The binder covers a surface of the DUF4878 domain-containing protein from Hymenobacter that is built from helices and neighbouring loops. The helices present aliphatic and aromatic side chains edged by charged ones, while the loops offer tyrosines and exposed backbone.

Target sequence: MMTKCACVVMLVLLGHAFPSFGQAPSPQETEVAQAWHRLLKQLETGSLAASKELMTDTAFASLMQGVKPTAYGEALRRFAVLYQQEPLRVRLLSPTEAALEVGRLDLEAGYYPSGFRIEYRAGKWQLVAYYPSK

The starting design is a 77-residue minibinder: MTKEEELREAGERAGRELLGMIYKGAPIWNIVIFLSNYTMAEIEEIFRLAAEHAETEEERRKLQAHHDYLMKVYARM

Predicted starting complex, target first:
Amino acid sequence: MMTKCACVVMLVLLGHAFPSFGQAPSPQETEVAQAWHRLLKQLETGSLAASKELMTDTAFASLMQGVKPTAYGEALRRFAVLYQQEPLRVRLLSPTEAALEVGRLDLEAGYYPSGFRIEYRAGKWQLVAYYPSK
Amino acid sequence: MTKEEELREAGERAGRELLGMIYKGAPIWNIVIFLSNYTMAEIEEIFRLAAEHAETEEERRKLQAHHDYLMKVYARM
């Protein structure tokens, strides 16, 4: 049960964002966040060709489960628009792998974040997994 | 069974499924995917039919919250 509210997470992030410790986000965390936002921007066009550059076939199939092929473009656009403004949490798993939690947690409204994994492959970050629920 | 009856029954099934997903805490992307096969007019009808099946204040609150949120998302498109 995710009883911890987004307020606690946001307060910790805001309180430790930058000035009190002189801390910077790691270059890798920044790179991952930038790659995610670039991925969303490219998907906003609804281009299937772009999606094949940005994610593995397995990730695409998991993400689009139940979507008719004629609706892939619209679904990609909806994905991009949905998550462009949503909170992103990055957890580095290794130099080439990160877990992402994207979206608000709001138990009263019933909003739950989505989980993704991205990996650095062949000079770029790619979406490699979508986790539908846990 | 007529086509109109088939469409109404399909919409009622979709409404019940939507309500169930929301109540069980499906991530919002799963809900967007479920709705991806429908037009905006159909999506509005599915939400209306889901509301007819809502039996608790919690169900109604969550359904309304999801409707409001997704309409804002779709308005950006």
């Amino acid at each position: 049960m995710m009883t911890k509210c987004a307020c606690v997470v946001m307060l910790v992030l805001l309180g430790h964002a930058f000035p009190s410790f002189g801390q910077a986000p790691s270059p890798q965390e920044t790179e991952v966040a930038q790659a995610w936002h670039r991925l969303l921007k490219q998907l906003e066009t609804g281009s299937l060709a772009a999606s094949k550059e940005l994610m593995t076939d397995t990730a695409f199939a998991s993400l689009m489960q139940g979507v008719k092929p004629t609706a892939y473009g619209e679904a990609l656009r909806r994905f991009a628009v949905l998550y462009q403004q949503e909170p992103l949490r990055v957890r580095l798993l290794s130099p080439t792998e990160a877990a992402l939690e994207v979206g608000r947690l709001d138990l009263e409204a019933g909003y739950y974040p989505s989980g993704f994994r991205i990996e650095y492959r062949a000079g770029k970050w790619q979406l490699v997994a979508y986790y539908p629920s846990k | 069974m007529t086509k109109e009856e088939e469409l109404r029954e399909a919409g009622e099934r979709a409404g019940r499924e939507l309500l169930g997903m929301i109540y069980k805490g499906a991530p919002i992307w799963n809900i967007v995917i479920f709705l991806s096969n429908y037009t905006m007019a159909e999506i509005e009808e599915i939400f209306r039919l889901a509301a007819e099946h809502a039996e608790t204040e919690e169900e109604r609150r969550k359904l309304q919250a999801h409707h409001d949120y997704l309409m804002k998302v779709y308005a950006r498109m």

It meets the target mainly through its helices 2 and 4. Each mutant is compared with the parent, the best design up to that point. All structures and binding effects here are computed predictions, and none is an experimental measurement.

## Mutant 1: M77Q

Once M77Q is in the sequence, predicted affinity is lower. The binder's last residue, Met77, lies against Arg77, Arg78 and Val81 on a target helix, whereas glutamine only grazes Arg77. A polar amide is probably a poorer match than methionine for valine and the aliphatic stems of the arginines. Met77 stays.

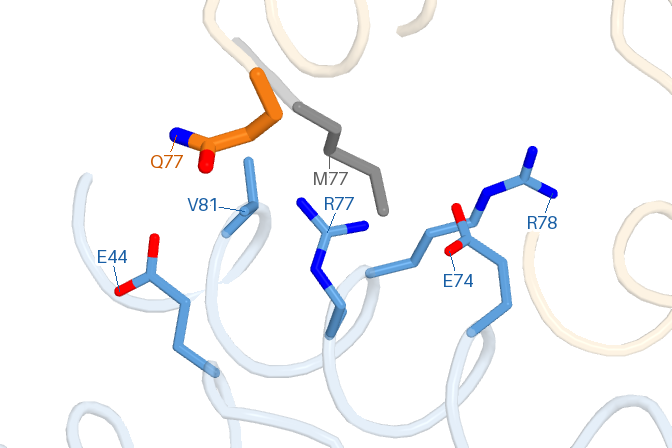
M77Q, with the old side chain in gray, the new one in orange, and target residues including Arg77, Arg78 and Val81 in blue. Only one of the repeated predictions is pictured each time, with dashes for its possible hydrogen bonds; the text goes by what most predictions agree on, which may be fewer bonds.

## Mutant 2: H66L

The verdict on H66L is greatly reduced predicted binding. In binder helix 4, His66 hydrogen bonds to the backbone of target Ala109 and Gly110 and rests against Gly110 and Tyr111. Leucine cannot form these bonds and hardly reaches Tyr111, and binder Lys62 also loses contact with target Glu108 and Ala109. This loop appears to need a polar partner, and the edit is dropped.

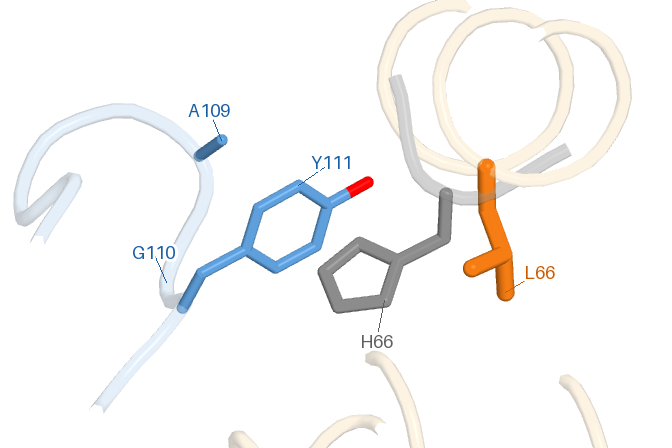
H66L beside target Ala109, Gly110 and Tyr111.

## Mutant 3: W29F

Carrying W29F, the binder is predicted to bind about as well as the parent. Trp29, in binder helix 2, sits among target Leu63, Ala75, Phe79, Tyr83 and Tyr130 and hydrogen bonds to the Leu63 backbone. Phenylalanine loses that bond and the Ala75 contact but keeps the rest. New contacts may compensate: binder Ser36 meets target Ala75, and the backbones of binder Leu35 and Tyr38 bond to target Arg78. The parent keeps Trp29.

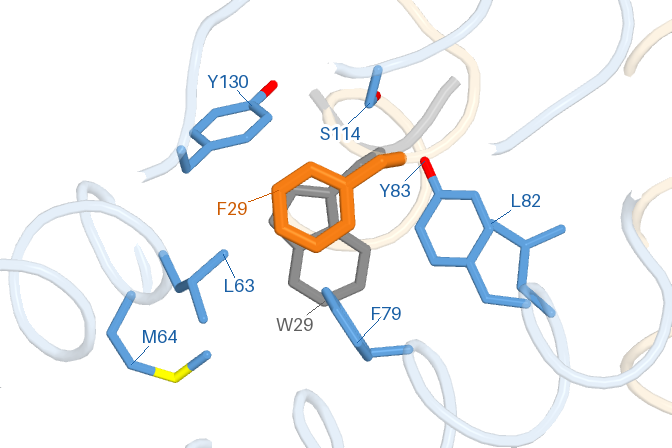
W29F among target Leu63, Phe79, Tyr83 and Tyr130.

## Mutant 4: A26E

With A26E in the sequence, affinity is expected to be higher. Ala26, in the binder loop before helix 2, only brushes target Gly110 and Tyr112, and glutamate is similarly marginal beside target Pro132. No salt bridge or hydrogen bond appears, so the contacts do not explain the gain. This mutant becomes the parent.

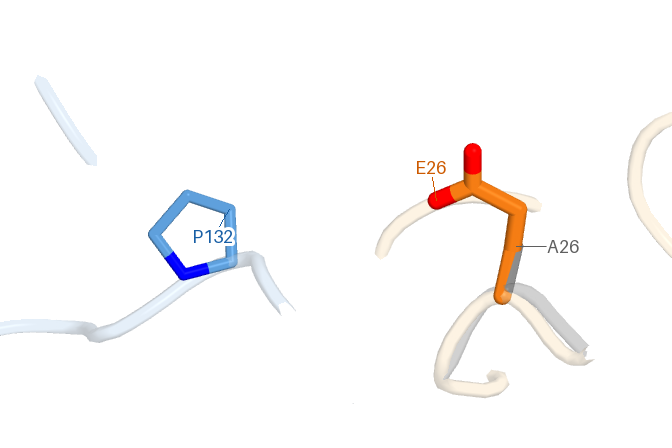
A26E near target Pro132.

## Mutant 5: W29F with Glu26

The computed verdict on W29F in the new parent is reduced binding. As before, phenylalanine gives up target Ala75 and the bond to the Leu63 backbone, and the same contacts appear elsewhere. The larger indole and its NH may suit this pocket better, but that advantage depends on the background, for reasons the contacts do not reveal. Trp29 stays.

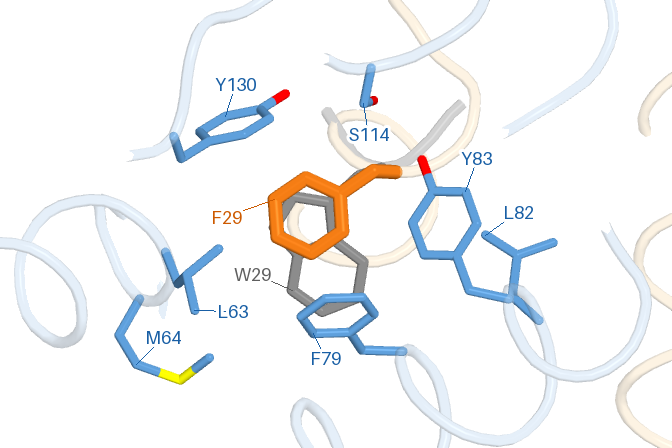
W29F in the Glu26 background, with target Leu63, Phe79, Tyr83 and Tyr130.

## Mutant 6: P27Y

Carrying P27Y, the binder is essentially unchanged in modelled binding. Pro27, just before binder helix 2, skims the target, while tyrosine lies against target Tyr112, Pro113, Ser114, Pro132, Ser133 and Lys134. The broader contact may be offset by losing proline's rigidity, or by binder Ala65 no longer packing against target Tyr111. The edit is not kept.

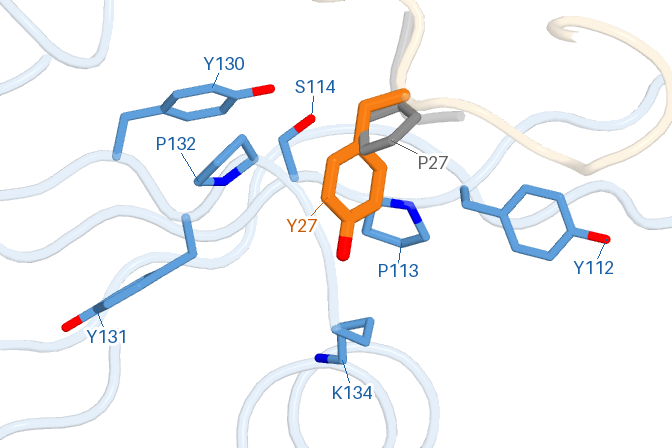
P27Y beside target Tyr112, Pro113, Ser114, Pro132 and Lys134.

## Mutant 7: N30L

Once N30L is in place, predicted affinity is far lower. Asn30, in binder helix 2, hydrogen bonds to target Tyr130 and the backbone of Pro132. Leucine is similar in size but forms neither bond and scarcely meets either residue. Leaving those polar groups without their partner is the likely cost. Asn30 stays.

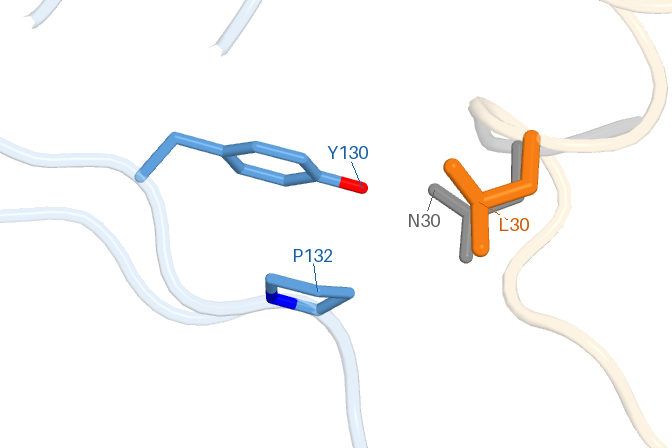
N30L facing target Tyr130 and Pro132.

## Mutant 8: H66L with Glu26

The verdict on H66L in this parent is again a large loss of predicted binding. Leucine does pack against target Tyr111 here, but lacks histidine's bond to the Ala109 backbone and its contact with Gly110. Binder Ile28, Trp29 and Lys62 lose some packing too. Hydrophobic contact alone seems unable to replace the imidazole, so His66 remains.

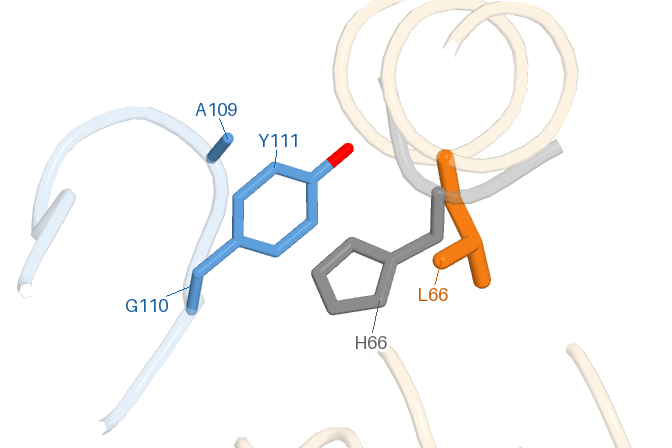
H66L in the Glu26 background, with target Ala109, Gly110 and Tyr111.

## Mutant 9: Y74D

Carrying Y74D, the binder improves on the parent in predicted binding. Tyr74, in binder helix 4, leans on target Arg78, and aspartate replaces that packing with a salt bridge. Binder His66 also regains its bond to the target Gly110 backbone, while binder Tyr69 loses contact with target Leu82. Pairing the arginine's charge is plausibly worth more here than covering it with a ring. Asp74 joins Glu26 in the parent.

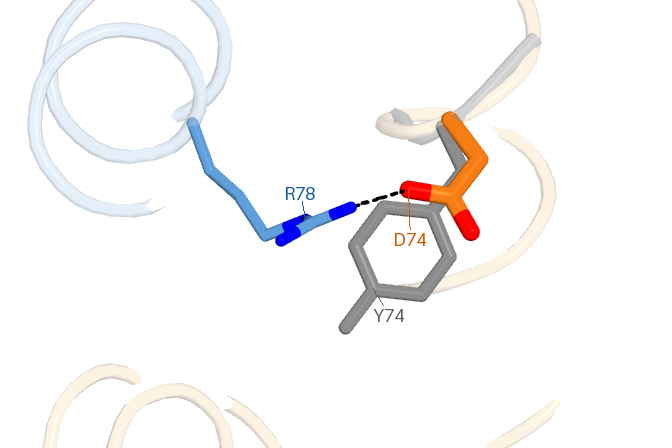
Y74D beside target Arg78.

## Mutant 10: K62G

With K62G in the sequence, computed affinity is lower. Lys62, in binder helix 4, runs along target Glu108, Ala109 and Gly110, whereas glycine keeps only a faint contact with Ala109. Neighbouring binder Arg61 also loses its salt bridge and hydrogen bond to Glu108. Removing the side chain probably loosens the hold on this loop, and glycine may destabilise the helix. Lys62 stays.

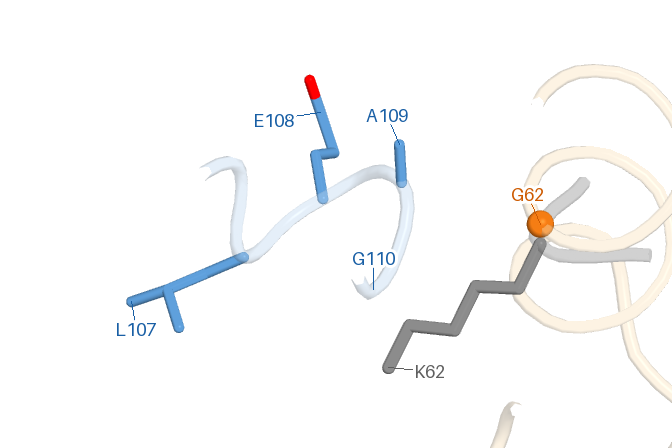
K62G along the target loop from Leu107 to Gly110.

## Mutant 11: N30P

The predicted verdict on N30P is reduced binding. Proline in binder helix 2 loses asparagine's bonds to target Tyr130 and Pro132, and added packing by binder Pro27, Ile33 and Tyr69 does not make up the difference. Both proline and leucine remove the amide, which points to its hydrogen bonding as the useful feature. The edit is dropped.

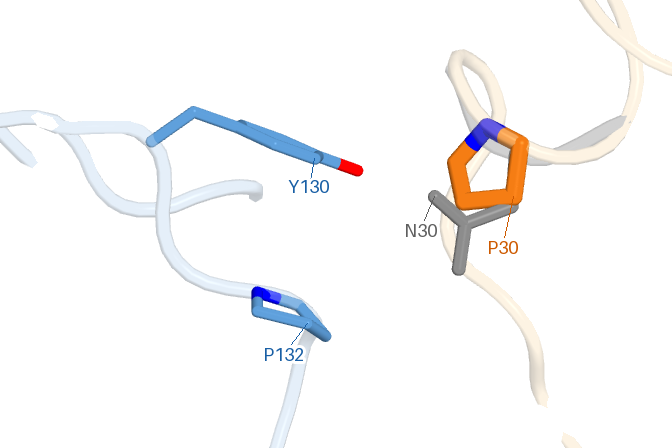
N30P facing target Tyr130 and Pro132.

## Mutant 12: E26V

Carrying E26V, the binder is level with the parent in predicted binding. Both side chains at this binder loop position make only glancing contact with target Tyr112. Since valine does about as well as glutamate, the earlier gain from A26E is unlikely to depend on negative charge. Glu26 is retained.

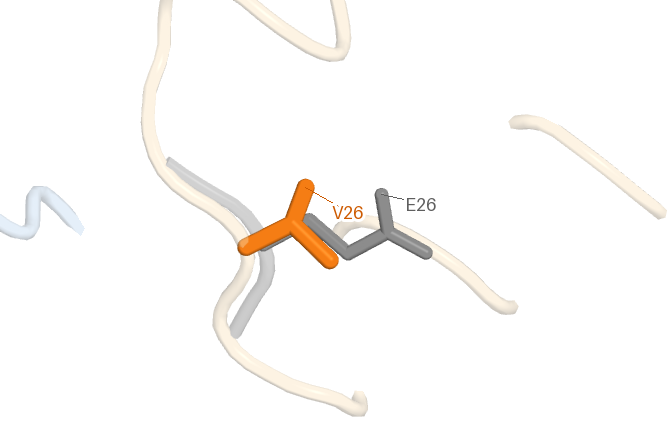
E26V, with no target residue close enough to be drawn.

## Mutant 13: H66Y

Once H66Y is introduced, affinity is expected to be lower. Tyrosine preserves the packing against target Gly110 and Tyr111 and the bond to the Gly110 backbone, but not the bond to Ala109. Binder Asn37 and Arg61 also lose hydrogen bonds to target Lys68 and Glu108, respectively. Partial bonding may explain why tyrosine costs less than leucine, though the compact histidine seems to fit best and stays.

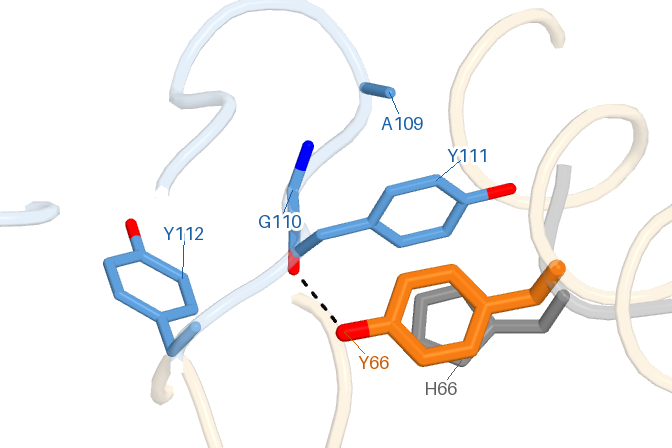
H66Y beside target Ala109, Gly110, Tyr111 and Tyr112.

## Mutant 14: I33A

The verdict on I33A is improved predicted binding. Ile33, in binder helix 2, rests on target Val67, while alanine only grazes Val67 and Leu63. Contact grows elsewhere, as binder Pro27, Val32 and Ser36 meet target Ser133, Leu82 and Ala75, respectively. A smaller side chain may let the helix settle more snugly as a whole. Ala33 is carried forward with Glu26 and Asp74.

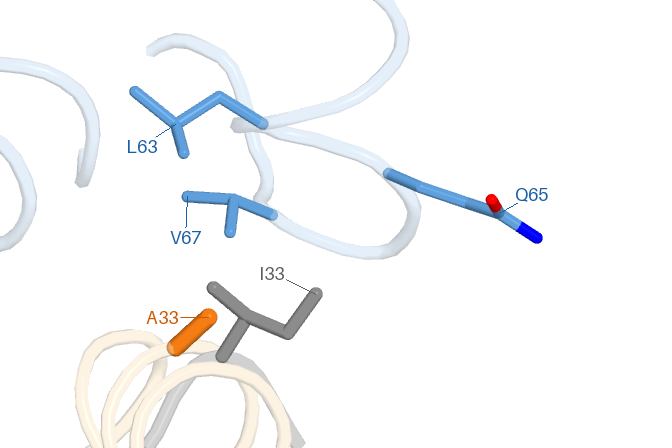
I33A near target Leu63, Gln65 and Val67.

## Mutant 15: Y69F

Carrying Y69F, the binder is about equal to the parent in computed binding. Tyr69, in binder helix 4, lies against target Tyr111 and hydrogen bonds to Glu86. Phenylalanine loses the bond, keeps Tyr111 and gains target Leu82, while binder Ile28 loses its packing on both. The hydroxyl appears dispensable, but removing it brings no gain, so Tyr69 stays.

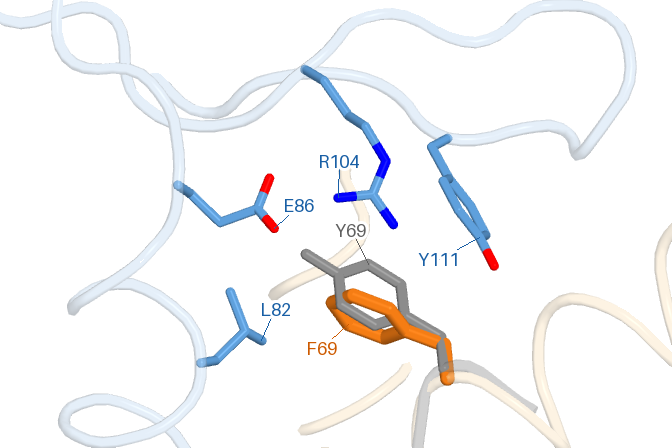
Y69F among target Leu82, Glu86 and Tyr111.

## Mutant 16: V73D

With V73D in the sequence, predicted affinity is far lower. Val73, in binder helix 4, nestles against target Arg78, Val81 and Leu82. The mutant cannot be placed reliably on the target, so its contacts are unknown. Burying a carboxylate in this largely nonpolar patch is probably costly, even though aspartate helps at the next binder position. Val73 remains.

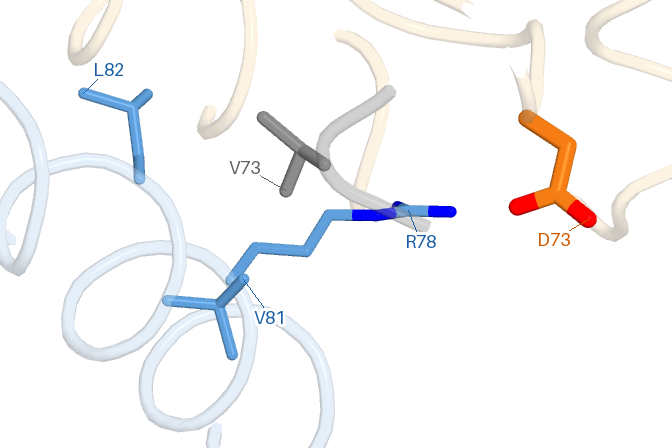
V73D laid onto the parent's pose, with target Arg78, Val81 and Leu82.

## Mutant 17: K24R

The modelled verdict on K24R is essentially unchanged binding. Lys24, in binder helix 1, just reaches target Lys134, and arginine makes no lasting contact with the target. A swap that conserves charge at the rim presumably has little to alter. It is not kept.

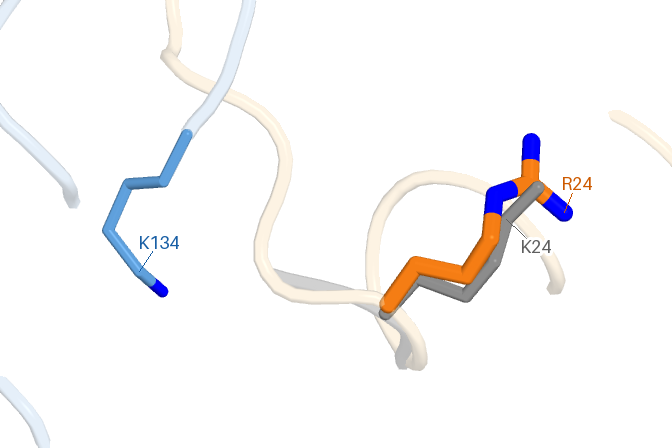
K24R near target Lys134.

## What the target wants

The best design carries A26E, I33A and Y74D. It is predicted to bind far better than the starting design, with a confidently modelled interface.

Final sequence: MTKEEELREAGERAGRELLGMIYKGEPIWNIVAFLSNYTMAEIEEIFRLAAEHAETEEERRKLQAHHDYLMKVDARM

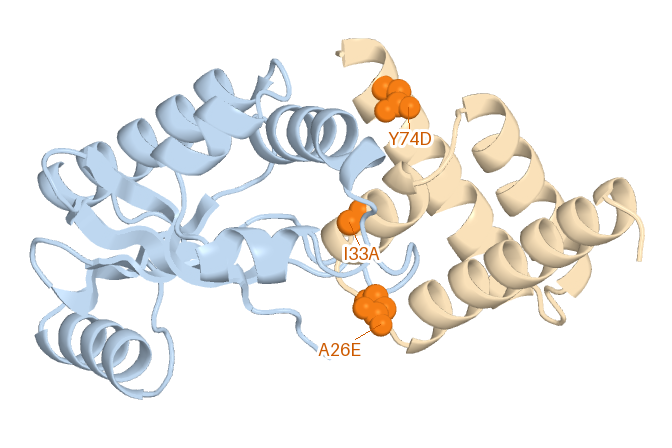
The final complex, with the target in pale blue, the binder in pale orange, and the side chains from A26E, I33A and Y74D as orange spheres.

The predictions favor compact hydrogen-bonding side chains where the target exposes polar groups: binder His66 for the backbone of target Ala109 and Gly110, and binder Asn30 for target Tyr130. Leucine is very costly at either position, and binder Tyr66 and Pro30 also fall short. Binder position 62 does better with lysine lying along the target loop than with glycine.

Against the target's helices, the predictions favor nonpolar packing. Binder Trp29 occupies the pocket around target Leu63, Phe79 and Tyr83, where phenylalanine at best matches it. Binder Val73 and Met77 cover the patch around target Val81, where aspartate at 73 and glutamine at 77 are best avoided. Negative charge is favored instead at binder position 74, paired with target Arg78.

More bulk is not reliably better in these models. Binder position 33 prefers alanine to isoleucine, and tyrosine at 27 adds contact without benefit. Glutamate outperforms alanine at binder position 26 for no evident structural reason, and valine serves about as well there, while positions 24 and 69 tolerate conservative swaps.